Mutations in a minibinder against a SUKH-3 immunity protein

The target is the SUKH-3 immunity protein of a toxin-antitoxin system from an unclassified Streptomyces.

Target sequence: MNLAEQCATIDQLWASPFPDDHGRSAAGWGGPGYAVAELTRRHGPREEAEDRAEADRAALSALLTQGWGPPYRFSLWSVHTRALEQGAVVPEPWGWLSACAQELHSWCVGERWVALAVAHQGDDQPYQLLAVVTDVAPP

Starting binder sequence: NITSILKSIFMKLYRIYILIQFRLRIRKEKGKSDDDDDEDEKDEKMIKMLRKILLMIIKILRQ

Structure prediction before any mutation:
């Protein structure tokens, strides 16, 4: 998926109503208050795949910055530690994202948040660039 | 290196922790039966155990 297609996917996610239930759909997956799409997938040695996925995020983030301004970059590591130390439940989609990603680039766009995540969902899984659209404020 | 290995272990256990919390929350929202109460109790015990292990790993990583 090239950068133009990635932007179109994000625009479609942003404009679409969120699913009523958690689950997969034809365009991706989501639940009440959020939707997620895979933009890129990187296979191969983990270090190379991670670097390529991070480069994918950097390229898309630079393009979105032209339209939306610089992203808020935040670490999901602090979400892990707050949730565990306080015993707090992390609201979705942030709970799920904190389990597969370490850092986000995010924007508040109108009444919704858009986030880009480099995700790794398991040792034998590829690195992914994910787009997340949600009406739930980051924690 | 040891830090990278610990972070990998943390993320694997944290993923399980989040998954169990998610399924517990969904089960409570969708309704209950006697079998659901037993599964809820098992999940709650597992969550407490995983939380303790995860906090120990965080403590080590902060050193």
């Amino acid at each position: 998926m090239n950068l133009a297609e990635q932007c179109a996917t994000i625009d479609q996610l942003w404009a679409s109503p969120f699913p009523d239930d958690h689950g997969r759909s034809a365009a991706g997956w989501g639940g009440p208050g959020y939707a997620v799409a895979e933009l890129t997938r990187r296979h191969g040695p983990r270090e190379e795949a991670e670097d390529r996925a991070e480069a994918d995020r950097a390229a898309l983030s630079a393009l979105l910055t032209q339209g939306w301004g610089p992203p808020y970059r935040f670490s999901l590591w602090s979400v892990h530690t707050r949730a565990l130390e306080q015993g707090a439940v992390v609201p979705e989609p942030w709970g799920w994202l904190s389990a597969c990603a370490q850092e986000l680039h995010s924007w508040c766009v109108g009444e919704r948040w858009v986030a880009l995540a480099v995700a790794h969902q398991g040792d034998d899984q590829p690195y992914q660039l994910l787009a997340v659209v949600t009406d739930v404020a980051p924690p | 290196n040891i830090t990278s290995i610990l972070k990998s272990i943390f993320m694997k256990l944290y993923r399980i922790y989040i998954l169990i919390q998610f399924r517990l929350r969904i089960r409570k929202e969708k309704g209950k039966s006697d079998d659901d109460d037993d599964e809820d109790e098992k999940d709650e015990k597992m969550i407490k155990m995983l939380r303790k292990i995860l906090l120990m790993i965080i403590k080590i990583l902060r050193q």

All structures and effects on binding are estimates from computational prediction, not measurements.

1. The first design combines M11E, R15E and I18L in the binder's first helix. Originally, Met11 packs on target His80, Ile18 rests on Ala99, and Arg15 lies against Ala99 and Gln121, hydrogen bonding to their backbones. The mutations seem unfavorable to predicted binding. The complex has no reliable pose, so the cause is uncertain, but glutamate cannot donate arginine's hydrogen bonds and is a poor substitute for nonpolar methionine.

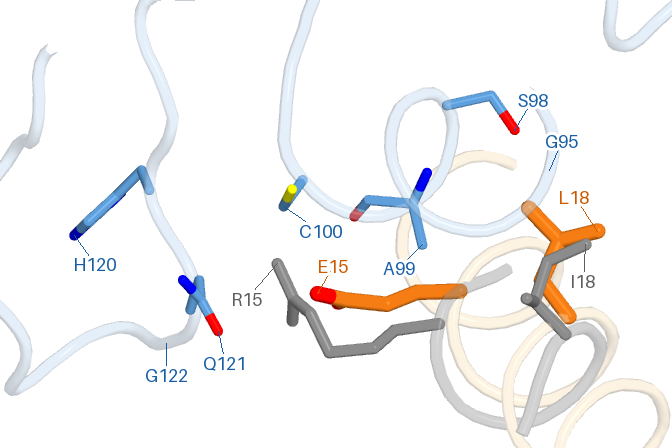
R15E and I18L near target Gly95, Ala99 and Gln121, with old side chains in gray, new ones in orange and target residues in blue. In every panel, a dashed line is a polar contact in that particular model; the text follows the consensus of the predictions, so the two can differ.

2. F22L replaces a first-helix ring that packs on target His22 and Glu92. The predicted change in binding is negligible, and the starting design is retained. Leu22 keeps the contact with Glu92 but loses His22, suggesting that the latter contributes little.

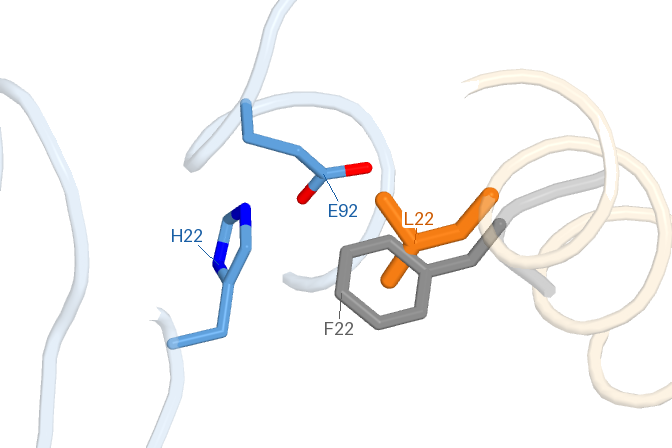
F22L beside target His22 and Glu92.

3. R15E, R51G and R62Y remove three binder arginines. Arg15 bonds to the backbone of target Ala99 and Gln121. In the second helix, Arg51 packs on target Leu84 and bonds to its backbone, while Arg62 forms a salt bridge with Glu85. Modelled with the target, the variant is seemingly a weaker binder. Its placement is uncertain, and the loss may reflect any or all of the missing polar contacts.

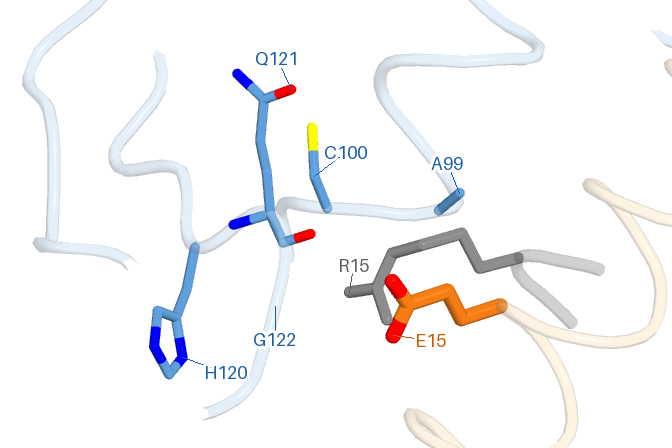
R15E near target Ala99, His120 and Gln121.

4. I26N and R51D alter binder Ile26, which touches target His22, and Arg51, which engages Leu84. This pair appears to impair predicted binding. No dependable pose emerges. Aspartate is short and cannot donate a side-chain hydrogen bond to the target backbone, a plausible cost, although I26N may also contribute.

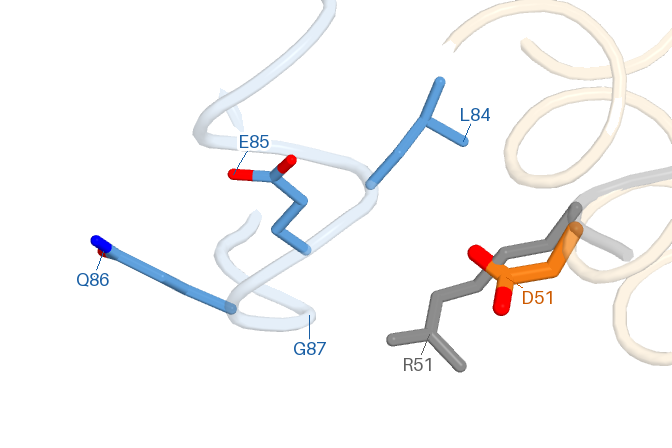
R51D near target Leu84, Glu85 and Gly87.

5. This design carries S8T, R15Q and L54V. Binder Ser8 has no steady contact, Arg15 bonds to the target backbone, and Leu54 packs on target Leu84. The computed effect is a decrease in binding, with no well-defined complex. Glutamine and valine are both shorter than the residues they replace and may fail to reach their partners.

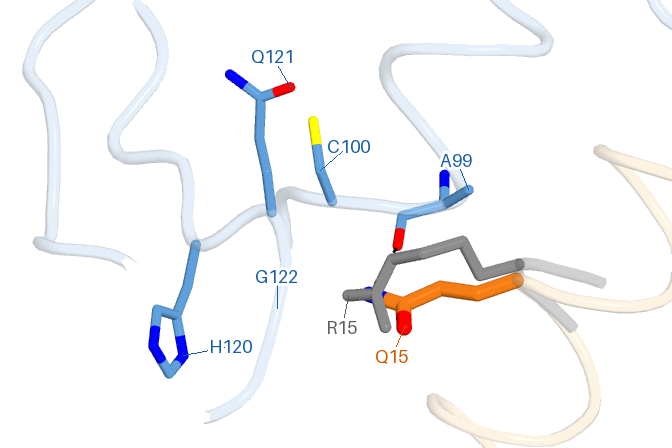
R15Q near target Ala99, His120 and Gln121.

6. L54R alone changes the second-helix leucine that rests on target Leu84. The modelled variant appears to bind more weakly, and its position on the target is unresolved. A long, charged side chain probably suits this hydrophobic contact poorly.

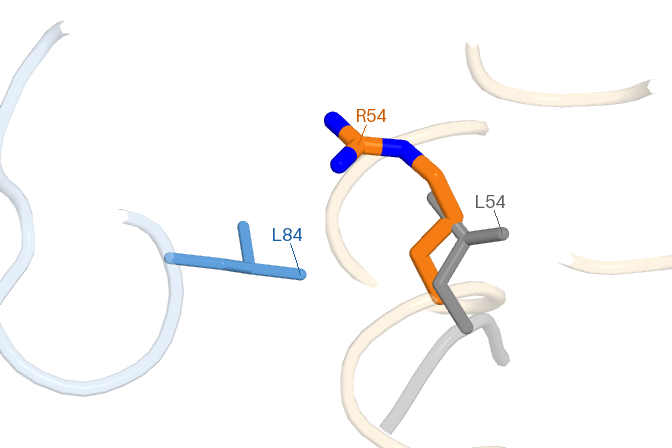
L54R beside target Leu84.

7. F10Y adds a hydroxyl to a first-helix ring that packs on Trp77, His80 and Leu84, along one face of a target helix. The mutation seems strongly favorable to predicted binding, and this becomes the best design so far. Tyr10 keeps all three contacts and adds a hydrogen bond to target His80. Elsewhere, binder Ile18 gains contact with target Gly95 and binder Ile58 leaves Thr81. The likely benefit is a new polar bond that costs none of the ring's packing.

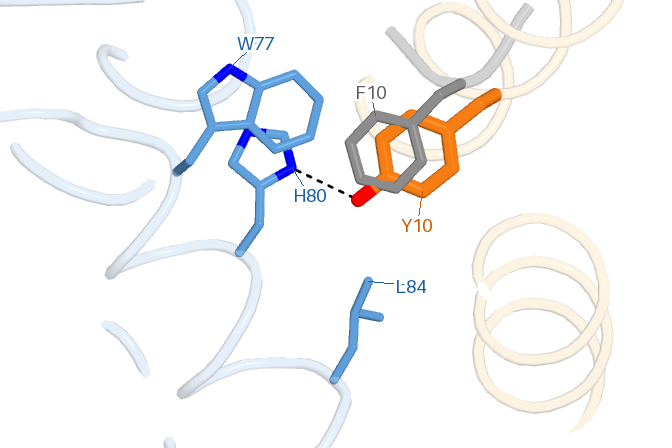
F10Y with target Trp77, His80 and Leu84.

8. F22K and R25Y are added to the Tyr10 design, in which binder Phe22 packs on target His22 and Glu92, and Arg25 bonds to the Val90 backbone. Binding is predicted to decrease. Lys22 forms a salt bridge with target Glu92, Tyr25 packs on Val89, and binder Gln21 gains backbone hydrogen bonds in that loop. However, binder Tyr14 loses target Leu84, while Leu55 and Arg62 lose Glu85. The gains at the loop may come at the expense of contact with the target helix.

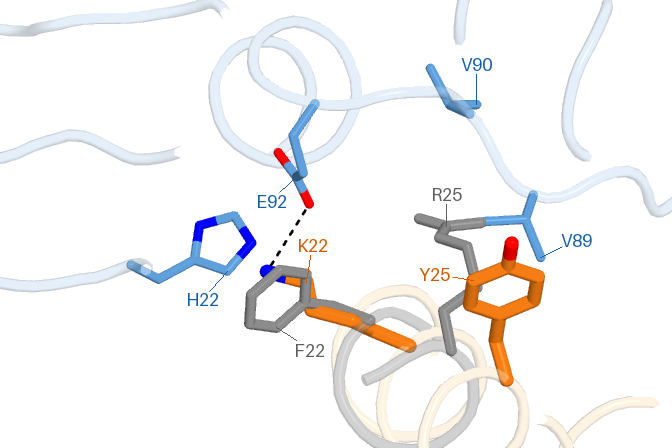
F22K and R25Y near target His22, Val89, Val90 and Glu92.

9. This design combines K7Y, R15H and I58L. In the best design so far, binder Lys7 has no steady partner, Arg15 bonds to the backbone of target Ala99 and His120, and Ile58 only grazes Leu84 and Glu85. In the modelled complex, the variant looks like a weaker binder. Tyr7 and Leu58 both reach target Trp77, and Tyr7 bonds to Gln102. His15 still packs on Ala99 but makes neither backbone bond, a loss that may outweigh these additions.

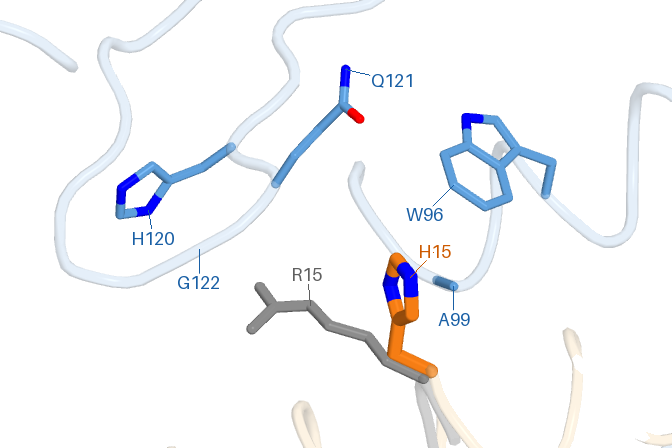
R15H near target Ala99, His120 and Gln121.

10. R15V and L55M replace the backbone-binding Arg15 and binder Leu55, which packs on target Leu84 and Glu85. Together they seem detrimental to predicted binding. Met55 preserves both contacts, whereas Val15 makes no hydrogen bonds and hardly reaches target Ala99. The missing arginine is therefore the likelier cause.

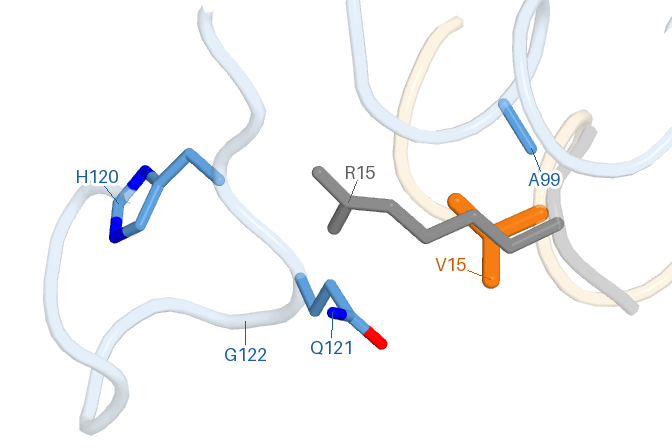
R15V near target Ala99, His120 and Gln121.

11. I26L, M56P and R62M are introduced together. Binder Ile26 packs on target His22, Met56 has no steady contact, and Arg62 pairs with Glu85. The predicted result is an increase in binding, making this the best design so far. Leu26 only brushes target His22, Pro56 has no steady partner, and Met62 packs on Trp77. Binder Lys7 and Ile58 also settle on Trp77 and Arg51 reaches Gly87, while Tyr14 loses Leu84. Fuller burial of the target tryptophan may explain the gain, but no single mutation can be credited.

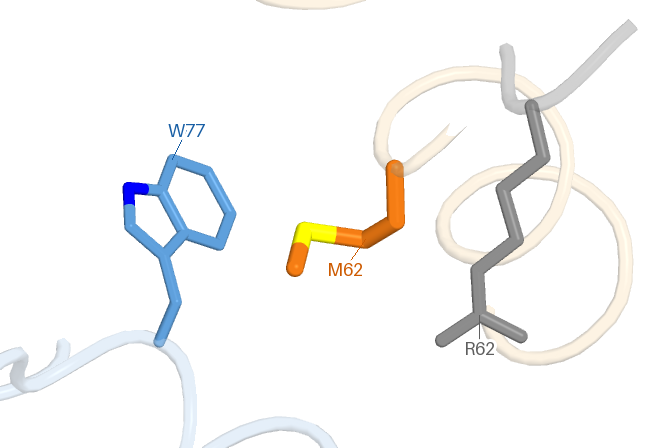
R62M beside target Trp77, with the previous binder laid onto the new pose.

12. I18M changes a first-helix residue that packs on target Gly95. The modelled variant seemingly binds no differently and is not carried forward. Met18 keeps Gly95 and also reaches target Val90. The extra contact may be offset by the cost of ordering a more flexible side chain.

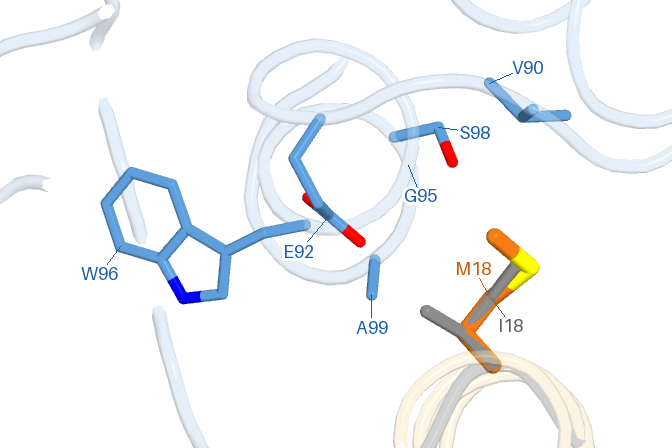
I18M near target Val90, Gly95 and Ala99.

13. This design carries F22L, I58K and K59R. Binder Phe22 contacts target His22 and Glu92, Ile58 now packs on Trp77, His80 and Thr81, and Lys59 skims Glu85. The combination appears unfavorable to predicted binding. Leu22 keeps only Glu92 and Arg59 has no steady contact. Lys58 retains its packing and adds a hydrogen bond to target Thr81 and a salt bridge with Glu85, while binder Lys7 loses Trp77 and Arg51 loses Gly87. F22L was neutral earlier, so the cost may lie in partly burying a charge at position 58.

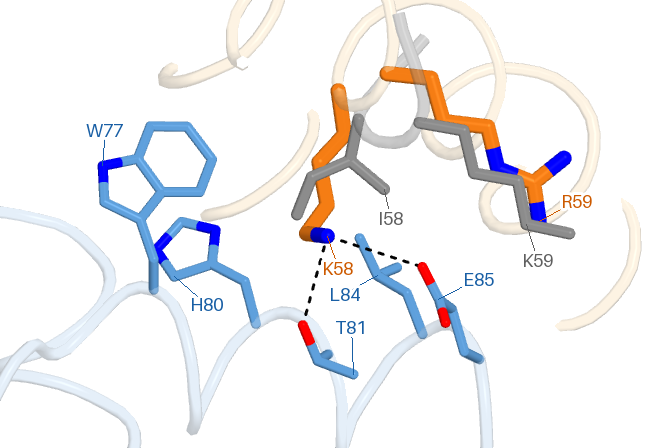
I58K and K59R near target Trp77, His80, Thr81 and Glu85.

14. R25Y, L26A and R51P alter two binder residues in light contact with target loops, and Arg51, which packs on target Leu84 and Gly87 and bonds to the Leu84 backbone. The computed effect is a large decrease in binding. Tyr25 packs on target Val89, Ala26 has no steady contact, and Pro51 touches only Leu84. Proline cannot supply the hydrogen bond and may distort the second helix, making it a plausible cause, though the helix accommodates Pro56.

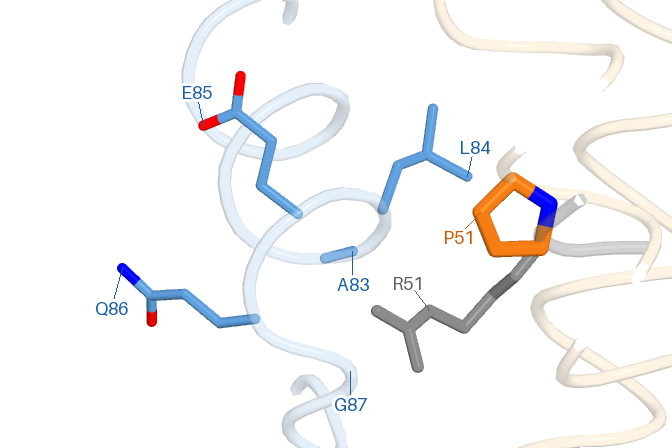
R51P near target Leu84, Glu85 and Gly87.

15. This design combines F22Y, E29R and M62R. Binder Phe22 packs on target His22 and Glu92, Glu29 has no steady contact, and Met62 rests on Trp77. As modelled, the variant is apparently a weaker binder. Tyr22 keeps only Glu92, Arg29 finds no partner, and Arg62 packs on Trp77 without recovering its salt bridge to Glu85. These small changes do not clearly explain the result.

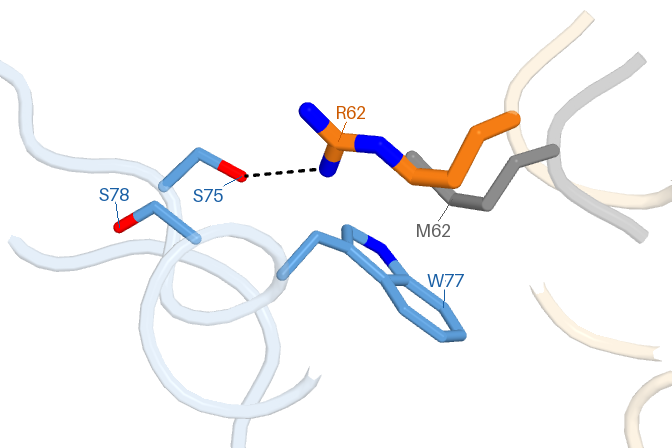
M62R near target Ser75, Trp77 and Ser78.

16. R25T and I58L replace binder Arg25, which skims the target loop from Val89 to Glu92, and Ile58, which packs on Trp77, His80 and Thr81. The pair seems favorable to predicted binding and gives the best design so far. Thr25 only grazes Val89. Leu58 keeps Trp77 and His80 and exchanges Thr81 for Leu84, sharing all three target partners with binder Tyr10. This may tighten the hydrophobic cluster, although the two effects are not separated. It also suggests that I58L was not the liability in design 9.

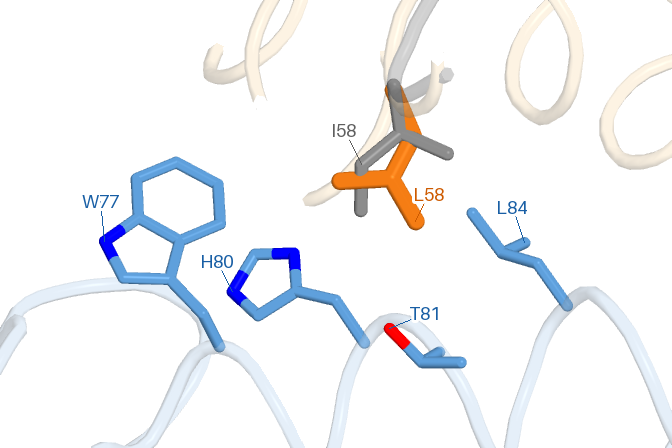
I58L with target Trp77, His80, Thr81 and Leu84.

17. Q21W and L54W introduce two tryptophans. Binder Gln21 packs on target Val89 and bonds to the Val90 backbone, and Leu54 rests on Leu84. The predicted change is a large decrease in binding, and no trustworthy pose is found. Either bulky ring may crowd the interface. Valine, arginine and tryptophan at position 54 all accompany a lost pose, consistent with a need for leucine's size and nonpolar character.

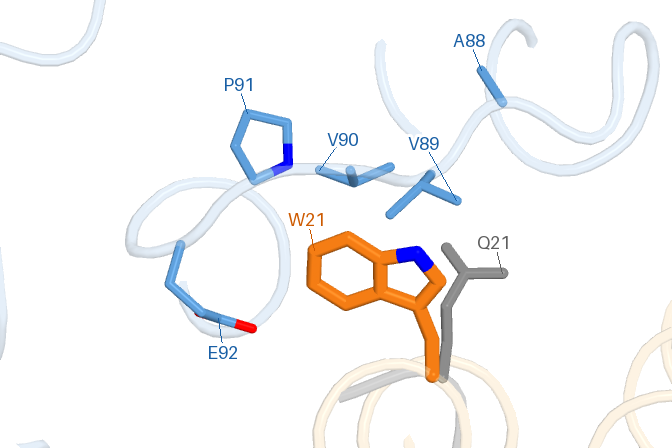
Q21W near target Ala88, Val89 and Val90, with the variant laid onto the earlier design's pose.

18. Y14W and M62R change binder Tyr14, which packs on target His80, Ser98 and Ala99 and bonds to Ser98, and Met62, which rests on Trp77. The modelled variant seems to bind about equally well and is not retained. Trp14 keeps those interactions and adds target Ala83 and Leu84, while Arg62 still packs on Trp77. Binder Gln21 gains packing on target Val90, but Lys12 loses its salt bridge to Asp123, Tyr17 its bond to Ala83, and Arg51 its contact with Gly87. The gains and losses may cancel.

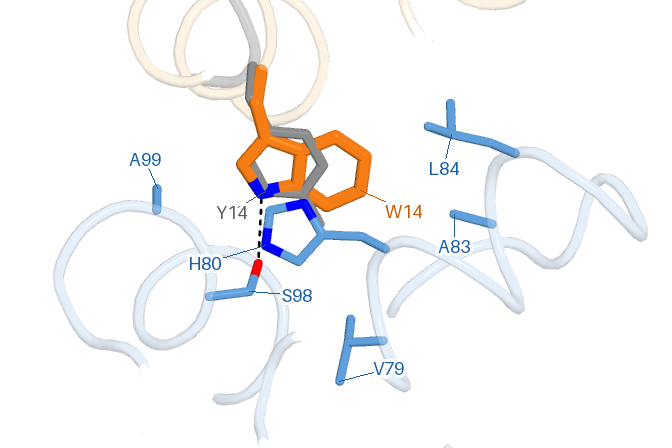
Y14W near target His80, Ala83, Leu84, Ser98 and Ala99.

The best design overall is design 16, which carries F10Y, R25T, I26L, M56P, I58L and R62M. It has a confidently modelled interface and is predicted to bind far better than the starting design.

Final binder sequence: NITSILKSIYMKLYRIYILIQFRLTLRKEKGKSDDDDDEDEKDEKMIKMLRKILLPILKILMQ

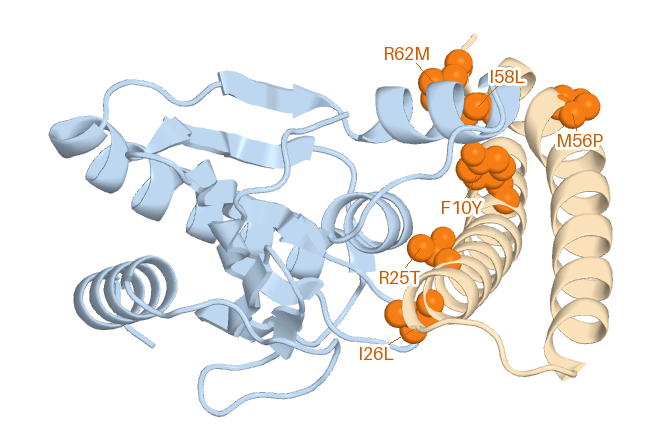
The final complex, with the target in pale blue, the binder in pale orange and side chains that differ from the start as orange spheres.

The predictions favor a binder that covers the target's helical face at Trp77, His80 and Leu84. The clearest single gain comes from binder Tyr10, which packs on all three and hydrogen bonds to His80. Around it, the favored side chains are leucines at binder positions 54, 55 and 58, and a long residue at 62, such as methionine, that lies on target Trp77. An aromatic hydrogen-bond donor at binder position 14 suits target Ser98 and Ala99.

At the edges, the predictions favor side chains that bond to the target backbone: binder Arg15 to Ala99 and His120, Arg51 to Leu84, and Gln21 to Val90. Every design replacing one of these is predicted to bind less well, though always alongside other mutations. Binder positions 18 and 22 tolerate the nonpolar exchanges tried, and salt bridges to target Glu85 and Glu92 appear dispensable. The predictions argue against shortening or reversing the charge of Arg15 and Arg51, placing charge at binder positions 54 or 58, and adding bulky rings at 21 and 54 together.